Designing an antibody against YhbY

The surface this antibody covers on YhbY, a bacterial RNA-binding protein involved in ribosome assembly, spans two helices, a short piece of strand, nearby loops and the amino terminus. Small alanine patches lie among acidic and basic side chains.

Target sequence: MRLTGKQLRHLRALGHHLDPVVQLGKHGITDAVVAATNEAITVHELVKVKRSADCPTSKQDMAAELARALDAEVVQILGHTALLYRRHPDKPVIELPR

Starting antibody variable domains: VH: EVQLVESGGGLVQPKGSLKLSCAASGFDFGFLSMNWVRQAPGKGLEWVARIQSESLSYVTYYADSVKDRFTISRDDSQSMLYLQMNNLKTEDTAMYYCVRSVRLYWGQGTSVTVSS VL: DIQMTQSPASLSASVGETVTITCRASGNLYNRLAWFQQKQGKSPQLLVYNAKYLADGVPSRFSGSGSGTQYSLKINSLQPEDFGSYYCQHKGIKQLTFGGGTKLEIK

Backbone model:
């Protein structure tokens, strides 16, 4: 099952003004980063993550690896940020367009 | 309401094969990673296998004890999870549970007994 | 791989008592730990996720706490329906890891 283009655009619009919940530094993706992101996405469903200039992980790898570790979807990769989405399976807080 | 209903368990001889099924309903099955977990009689819980969603390329992971004998798979169009069990051993005897990874929901289980 | 040690293995208590079950991990879990209740003959049910958040419908007499390598489940004022087995669980990137369980029996 995949998000539609309309649904992705909706999520990108919602995510535009979000502050990053975590920032990846020189150690890249760590267990601490995964755990902090997991806590935030469990509550908010849509979260933004950011990499610093000295992060060894590329923005594409950051998005892909975090999504895999969290069972999340990549909604956007923009500059040094990525927008990740994980829908609450029972009680979603974000309404997706049809 | 969320439901996970396992089936396909039974009595099977050592070195035999069995295929378990799990029918999911009440949530968007195709977006979620799914697991099999087992519990031998009177014992604790043991993770068996995991399969990720289509957006994560259906990557699979297996416990060492079942690797190369068990195959996890899914059919998102029918909201079904499967476990193909080959070359069964007596130590595979357990209740097998279908488990949703996010918001961890467990089915009722299906019983597998491997005995001569 | 993370190893988890759950204690005690068994516990006898009376209705109305307060009990605490602990789970110790071989490495930092960063609060990625859940607690489950399993009644005799039934499947496990989620009580606590991310170390401290109650699952929907779980009574407030249950609470989770801890950080790092040590986590606890506290049950205030035990009720008859609370007797059964309890498991802690960590979700790693690849696999789920379970504690050995705690059997809570009525005294």
């Amino acid at each position: 099952m995949r998000l539609t283009g309309k649904q992705l655009r909706h999520l990108r619009a919602l995510g535009h003004h979000l502050d990053p919940v975590v920032q990846l530094g020189k150690h890249g993706i760590t267990d601490a980063v995964v755990a902090a992101t997991n806590e935030a996405i469990t509550v908010h469903e849509l979260v933004k993550v950011k990499r610093s200039a000295d992060c060894p992980t590329s923005k594409q790898d950051m998005a892909a690896e975090l999504a895999r570790a969290l069972d999340a979807e990549v909604v956007q990769i923009l500059g040094h940020t990525a927008l990740l989405y994980r829908r609450h399976p029972d009680k979603p807080v974000i309404e997706l367009p049809r | 309401e969320v439901q996970l209903v396992e089936s396909g368990g039974g009595l099977v001889q050592p070195k035999g094969s069995l295929k378990l099924s799990c029918a999911a309903s009440g949530f968007d099955f195709g977006f979620l990673s799914m697991n099999w977990v087992r519990q031998a009689p009177g014992k604790g819980l043991e993770w068996v296998a995991r399969i990720q969603s289509e957006s994560l390329s259906y990557v699979t992971y297996y416990a060492d004890s079942v690797k190369d004998r068990f195959t996890i798979s899914r059919d998102d169009s029918q909201s079904m999870l499967y476990l193909q069990m080959n070359n069964l051993k007596t130590e595979d005897t357990a209740m097998y549970y279908c488990v949703r990874s996010v918001r961890l929901y467990w089915g009722q289980g299906t019983s597998v007994t491997v005995s001569s | 791989d993370i190893q988890m040690t759950q204690s005690p293995a068994s516990l006898s208590a009376s209705v109305g008592e307060t009990v605490t079950i602990t789970c110790r991990a071989s490495g930092n879990l960063y609060n990625r730990l859940a607690w489950f209740q399993q009644k005799q003959g039934k499947s496990p049910q989620l009580l606590v996720y991310n170390a401290k958040y109650l699952a929907d419908g779980v009574p407030s007499r249950f609470s989770g706490s801890g950080s790092g390598t040590q986590y606890s489940l506290k049950i205030n004022s035990l009720q008859p329906e609370d007797f059964g087995s309890y498991y802690c669980q960590h979700k790693g990137i690849k696999q789920l890891t379970f504690g050995g369980g705690t059997k809570l029996e009525i005294k």

The structures and outcomes here are computed rather than measured, so every effect on binding is a prediction. H: and L: mark the antibody's heavy and light chains, each numbered sequentially, and unprefixed residue numbers belong to YhbY. Each trial modifies the baseline, the best design so far.

1. The replacements are H:Arg100 to Phe, H:Ser101 to Thr and L:Tyr30 to His. In the binding loop CDR-H3, H:Arg100 rests on Pro89 and forms a salt bridge with Asp90, while H:Ser101 grazes Asp71. In CDR-L1, L:Tyr30 covers Asp31, Ala32 and Ala35. The variant scores far below the baseline. It has no reliable pose, so the lost charge pair is only one possible cause.

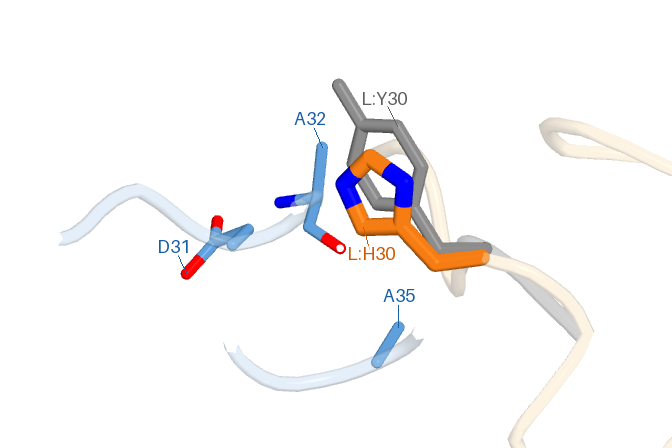
L:Tyr30 to His, overlaid on the baseline pose, with the old side chain gray, the new one orange, and target residues Asp31, Ala32 and Ala35 blue. In every panel, a dashed line is a polar contact in that particular model; only those that persist from model to model count as bonds in the text.

2. This trial pairs L:Tyr53 to Arg with L:Lys91 to Phe. The CDR-L2 tyrosine lies against Glu39 and hydrogen-bonds to it, and the CDR-L3 lysine makes a salt bridge with Asp71. The modelled interaction gets stronger, and both replacements carry forward. L:Arg53 forms a salt bridge with Glu39, while L:Phe91 finds no lasting contact. The new charge pair may outweigh the lost one, though neither replacement is tested alone.

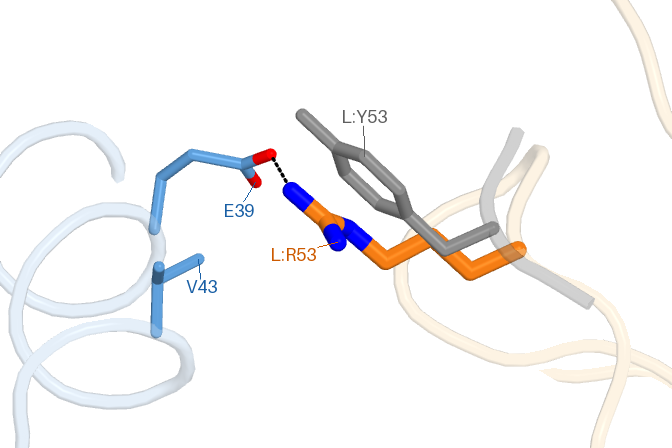
L:Tyr53 to Arg, with Glu39 and Val43.

3. CDR-H2 receives H:Leu56 to Asn and H:Ser57 to Asn. The leucine sits against Ala67, Arg68 and Asp71, and the serine has no regular partner. This design is predicted to bind more weakly. H:Asn56 hydrogen-bonds to the backbone of Ala67 and Ala72 and still meets Arg68, which H:Asn57 brushes. The cost may lie elsewhere, as H:Phe27 leaves Pro89 and H:Arg103 loses its hydrogen bond to the Thr42 backbone.

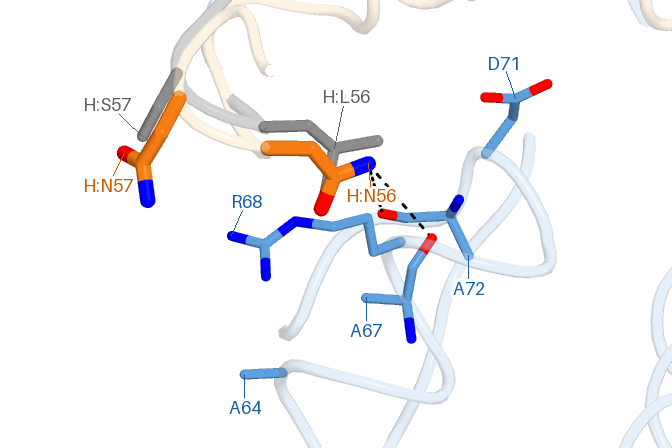
H:Leu56 to Asn and H:Ser57 to Asn, with Ala67, Arg68 and Ala72.

4. H:Leu56 to Asn returns, with H:Ser101 to Gly and L:Phe91 to Lys. The leucine contacts Ala67, Arg68 and Asp71, the serine skims Asp71, and the phenylalanine has no steady partner. The result scores above the baseline and replaces it. H:Asn56 makes the same backbone bonds as in trial 3, H:Gly101 barely reaches Asp71, and L:Lys91 recovers its salt bridge there. H:Val102 also gains contact with Arg86, and L:Arg32 with Asn38. Since the asparagine features in both trials, its companions probably explain the difference.

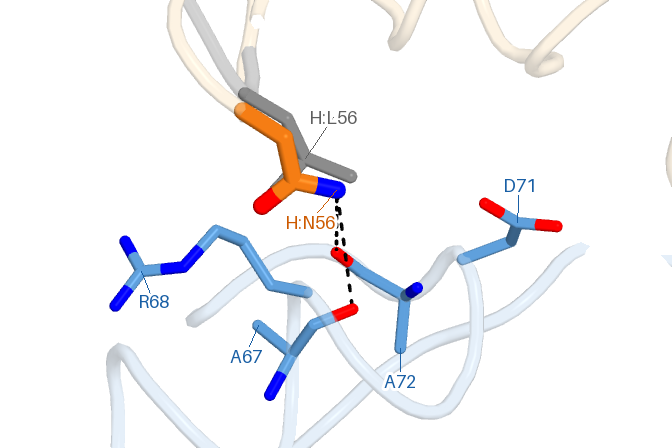
H:Leu56 to Asn, with Ala67, Arg68, Asp71 and Ala72.

5. Next come H:Leu32 to Glu, H:Ser55 to Asp and H:Gly101 to Arg. The serine lies against Glu73, while the leucine and glycine graze Pro89 and Asp71 respectively. Predicted binding is much weaker. No dependable pose emerges, but an aspartate beside Glu73 could be repelled, and arginine may crowd the glycine's site.

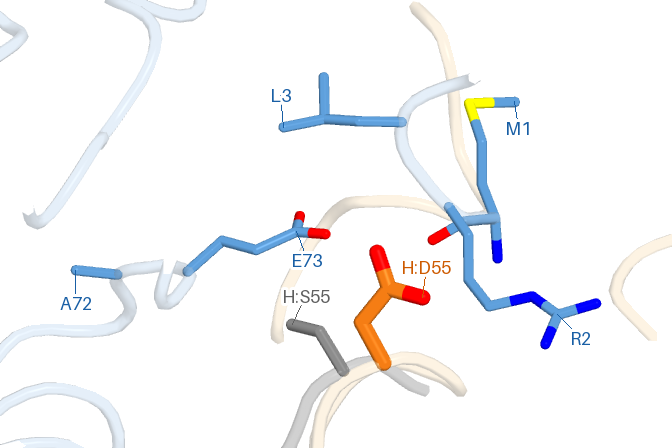
H:Ser55 to Asp, overlaid on the baseline pose near Arg2, Ala72 and Glu73.

6. This trial combines H:Ser57 to Asn, L:Arg32 to Leu and L:Lys52 to Tyr. Only the arginine has consistent contacts, with Ala35 and Asn38. The modelled interaction gets weaker. L:Tyr52 adds a hydrogen bond to Glu39 and H:Asn57 stays unengaged, while L:Leu32 keeps Asn38 but loses Ala35. That loss may contribute, along with a broken hydrogen bond from H:Glu54 to the Met1 backbone.

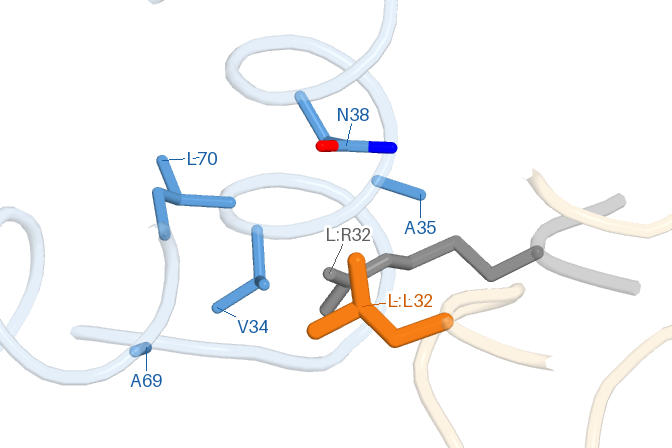
L:Arg32 to Leu, with Val34, Ala35 and Asn38.

7. The replacements are H:Ser33 to Thr, H:Glu54 to Arg and H:Arg103 to Lys. The serine hydrogen-bonds to Asp71, the glutamate engages Arg2 and the Met1 backbone, and the arginine bonds to His88 and leans on Pro89. The design falls far below the baseline. Its placement is uncertain, but turning the Arg2 salt bridge into a meeting of positive charges is a plausible cost.

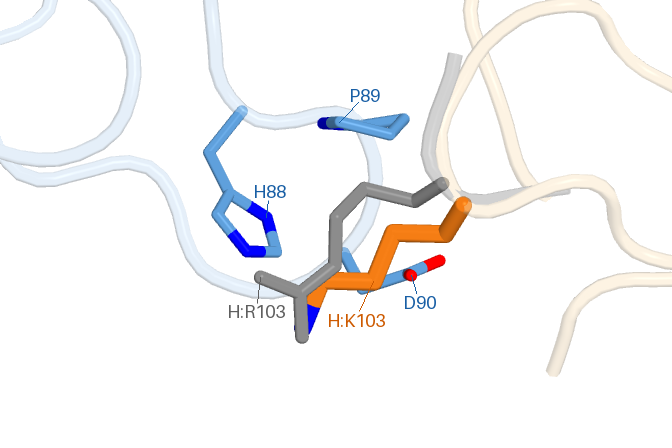
H:Arg103 to Lys, overlaid on the baseline pose near His88, Pro89 and Asp90.

8. L:Tyr30 to Asn accompanies L:Asn50 to Leu. The tyrosine spans Asp31, Ala32 and Ala35, and L:Asn50 lightly touches Asn38 and Thr42. The pair is predicted to bind far more weakly, with no trustworthy pose. A small amide probably cannot cover the helix as a ring does, and leucine offers its polar neighbours no side-chain hydrogen bond.

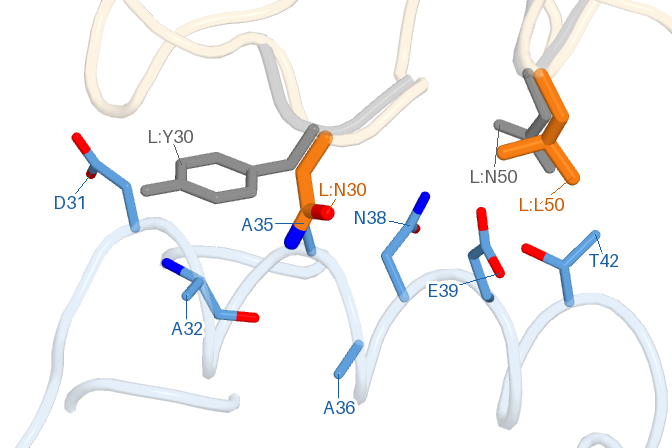
L:Tyr30 to Asn and L:Asn50 to Leu, overlaid on the baseline pose near Ala32, Ala35, Asn38 and Thr42.

9. H:Gln52 to Phe accompanies L:Asn50 to His. The CDR-H2 glutamine hydrogen-bonds to the Arg68 backbone, and the CDR-L2 asparagine just reaches Asn38 and Thr42. The variant is predicted to bind more tightly and becomes the baseline. H:Phe52 lies against Arg68, while L:His50 hydrogen-bonds to Asn38 and contacts Glu39 and Thr42. Meanwhile H:Arg103 trades His88 for a salt bridge with Asp90. The rings may fill the interface better, though their separate shares are unknown.

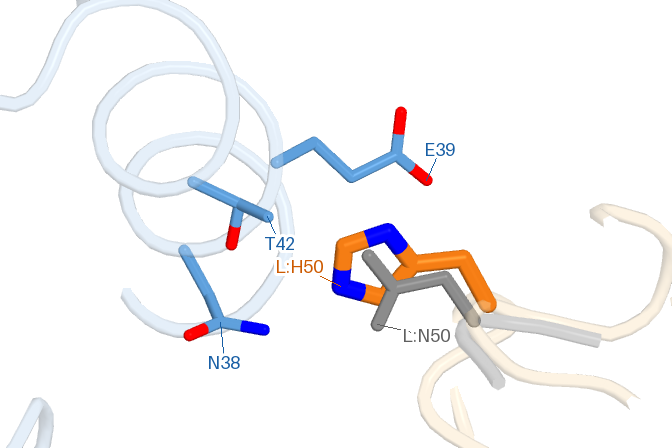
L:Asn50 to His, with Asn38, Glu39 and Thr42.

10. Here the replacements are H:Asp28 to Trp and H:Arg100 to Asn. The old residues form salt bridges with Arg87 and Asp90 respectively. The design scores below the baseline. H:Trp28 settles against Arg87 and Leu96, H:Asn100 only skims Pro89, and H:Arg103 also lets go of Asp90. Added packing apparently fails to repay the lost charge pairs.

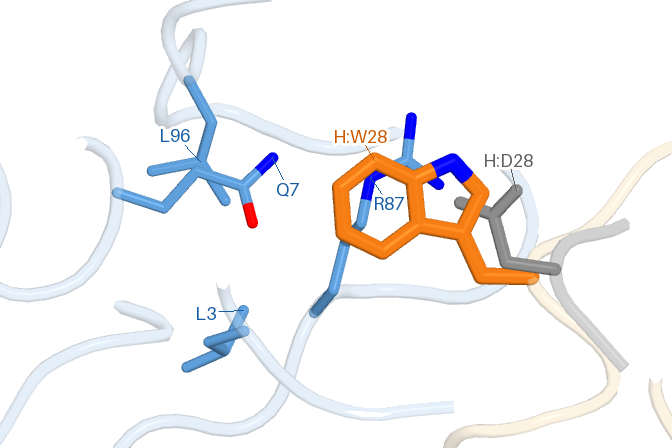
H:Asp28 to Trp, with Arg87 and Leu96.

11. This trial makes H:Asn56 to Trp, H:Val102 to Arg and L:Leu29 to Phe. The asparagine meets Arg68 and the Ala72 backbone, the valine nestles among Asp71, Arg86 and Pro89, and the leucine brushes Ala35. The modelled interaction gets much weaker, and no clear pose forms. All three side chains grow, so crowding is a reasonable guess.

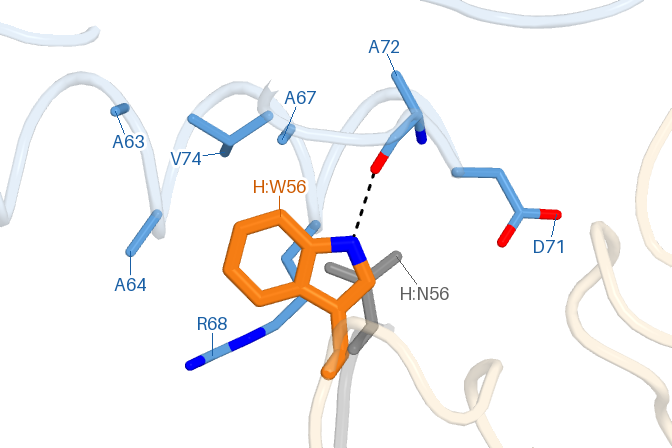
H:Asn56 to Trp, with Ala67, Arg68 and Ala72.

12. H:Arg100 to His joins L:Tyr30 to Glu and L:Arg32 to Thr. H:Arg100 holds Pro89 and Asp90, L:Tyr30 covers Asp31 and nearby alanines, and L:Arg32 touches Asn38, close to the similarly charged Arg86. This combination scores far below the baseline. The pose is unresolved, but losing a salt bridge and placing an acid beside Asp31 could both hurt.

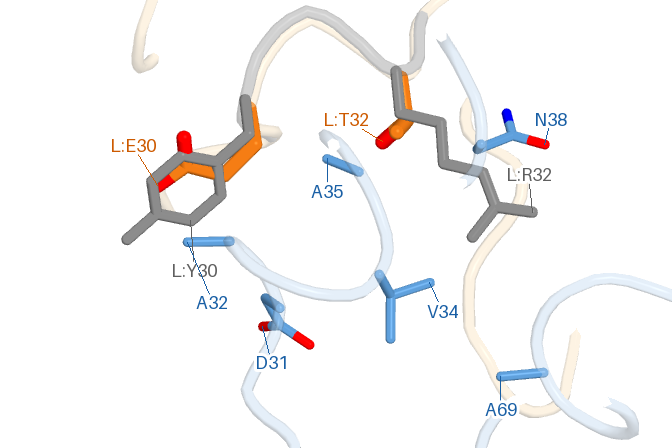
L:Tyr30 to Glu and L:Arg32 to Thr, with Asp31, Ala35 and Asn38.

13. The replacements are H:Ser33 to Lys and H:Ser55 to Ala. In CDR-H1, H:Ser33 hydrogen-bonds to Asp71 through both backbone and side chain, while H:Ser55 rests on Glu73. Predicted binding weakens sharply. Without a credible pose the cause is unclear, though lysine may be too long for this spot despite its complementary charge.

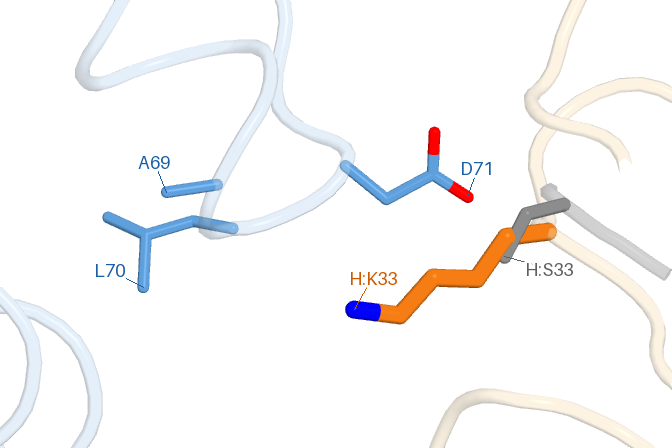
H:Ser33 to Lys, with Ala69, Leu70 and Asp71.

14. H:Arg100 to His now comes with L:Ile93 to Val. The arginine contacts Pro89 and Asp90, and the CDR-L3 isoleucine sits on Ala69. The variant is predicted to bind much more weakly. Valine keeps Ala69 and histidine keeps Pro89, but this position's salt bridge to Asp90 disappears, as does the one between H:Glu54 and Arg2. These losses seem to outweigh gains elsewhere, including a renewed pairing of L:Arg53 with Glu39.

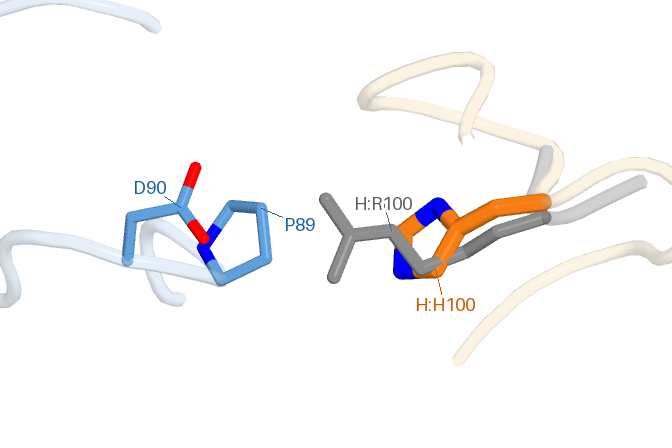
H:Arg100 to His, with Pro89 and Asp90.

15. Next are H:Asp28 to Glu and H:Asn56 to Ala. The aspartate pairs with Arg87, and the asparagine touches Arg68 and bonds to the Ala72 backbone. The design scores far below the baseline and cannot be placed reliably. Alanine cannot make that side-chain hydrogen bond, and the longer acid may fit Arg87 less well.

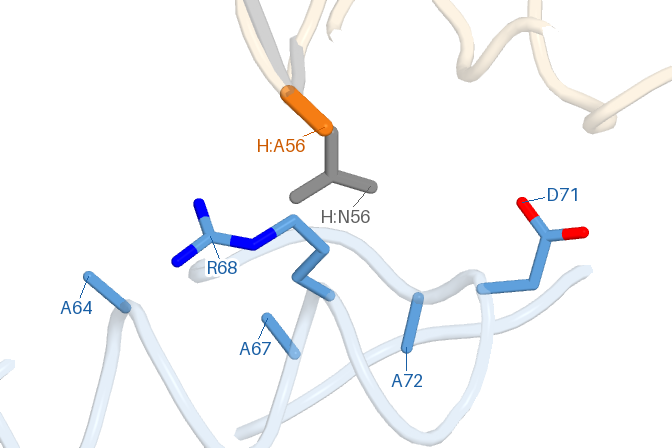
H:Asn56 to Ala, overlaid on the baseline pose near Arg68 and Ala72.

16. This trial couples H:Arg50 to Gly with H:Gly101 to Arg. The CDR-H2 arginine forms a salt bridge with Asp71, which the glycine scarcely touches. The modelled interaction gets far weaker. H:Gly50 loses contact, while H:Arg101 takes up a bridge to Asp71 and bonds to the Ala69 backbone. However, H:Glu54 and H:Arg103 lose their salt bridges, suggesting that relocating the charge disturbs the wider interface.

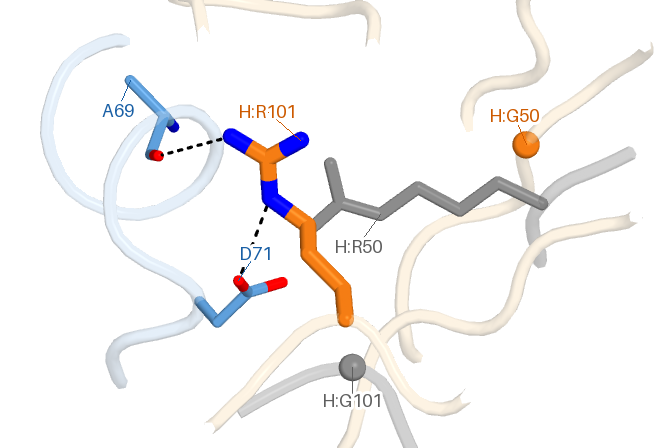
H:Gly101 to Arg and H:Arg50 to Gly, with Ala69 and Asp71.

17. H:Gly101 to Ile is paired with L:Asp56 to Val. The glycine grazes Asp71, and the aspartate forms a salt bridge with the target's Lys91. The variant scores far below the baseline. No convincing pose is available, but added bulk near Asp71 and the missing acid are both candidate causes.

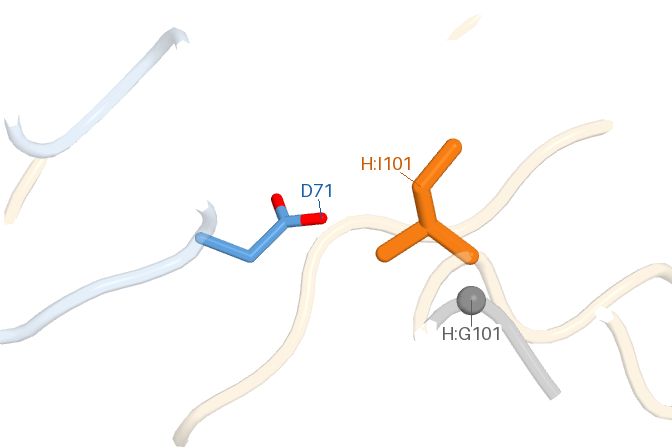
H:Gly101 to Ile, with Asp71.

The best design comes from trial 9 and scores far above the start, with a confidently modelled interface. It carries H:Gln52 to Phe, H:Leu56 to Asn, H:Ser101 to Gly, L:Asn50 to His and L:Tyr53 to Arg.

Final sequence: VH: EVQLVESGGGLVQPKGSLKLSCAASGFDFGFLSMNWVRQAPGKGLEWVARIFSESNSYVTYYADSVKDRFTISRDDSQSMLYLQMNNLKTEDTAMYYCVRGVRLYWGQGTSVTVSS VL: DIQMTQSPASLSASVGETVTITCRASGNLYNRLAWFQQKQGKSPQLLVYHAKRLADGVPSRFSGSGSGTQYSLKINSLQPEDFGSYYCQHKGIKQLTFGGGTKLEIK

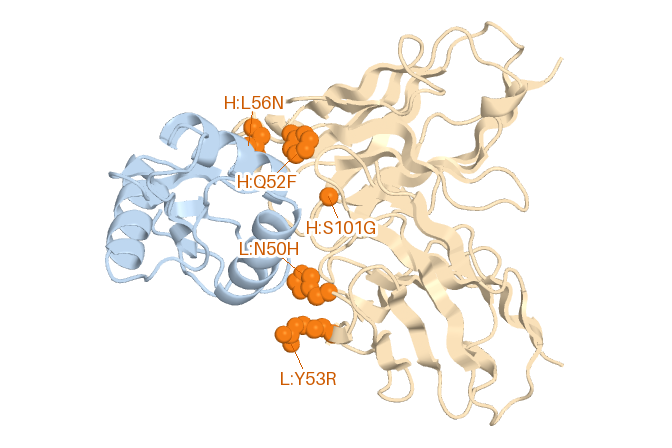
The final complex, with YhbY pale blue, the antibody pale orange, and side chains that differ from the start as orange spheres.

The predictions favor a binder that matches YhbY's scattered charges. Basic H:Arg50 and L:Lys91 meet Asp71, supported by the small, polar H:Ser33, while H:Arg100 and H:Arg103 meet Asp90. Acidic H:Asp28, H:Glu54 and L:Asp56 answer the target's Arg87, Arg2 and Lys91. The role of L:Arg53 is less certain, since its Glu39 bridge is absent from the final model.

Around those charges, the models favor rings against the helices at L:Tyr30, L:His50 and H:Phe52, a backbone-bonding amide at H:Asn56, and little bulk at H:Gly101. H:Phe31, never varied, covers the amino terminus. The predictions argue against replacing H:Arg100 or L:Tyr30, introducing like charges beside Arg2 or Glu73, and crowding Asp71. Because every trial changes several residues, these preferences remain inferences from combinations.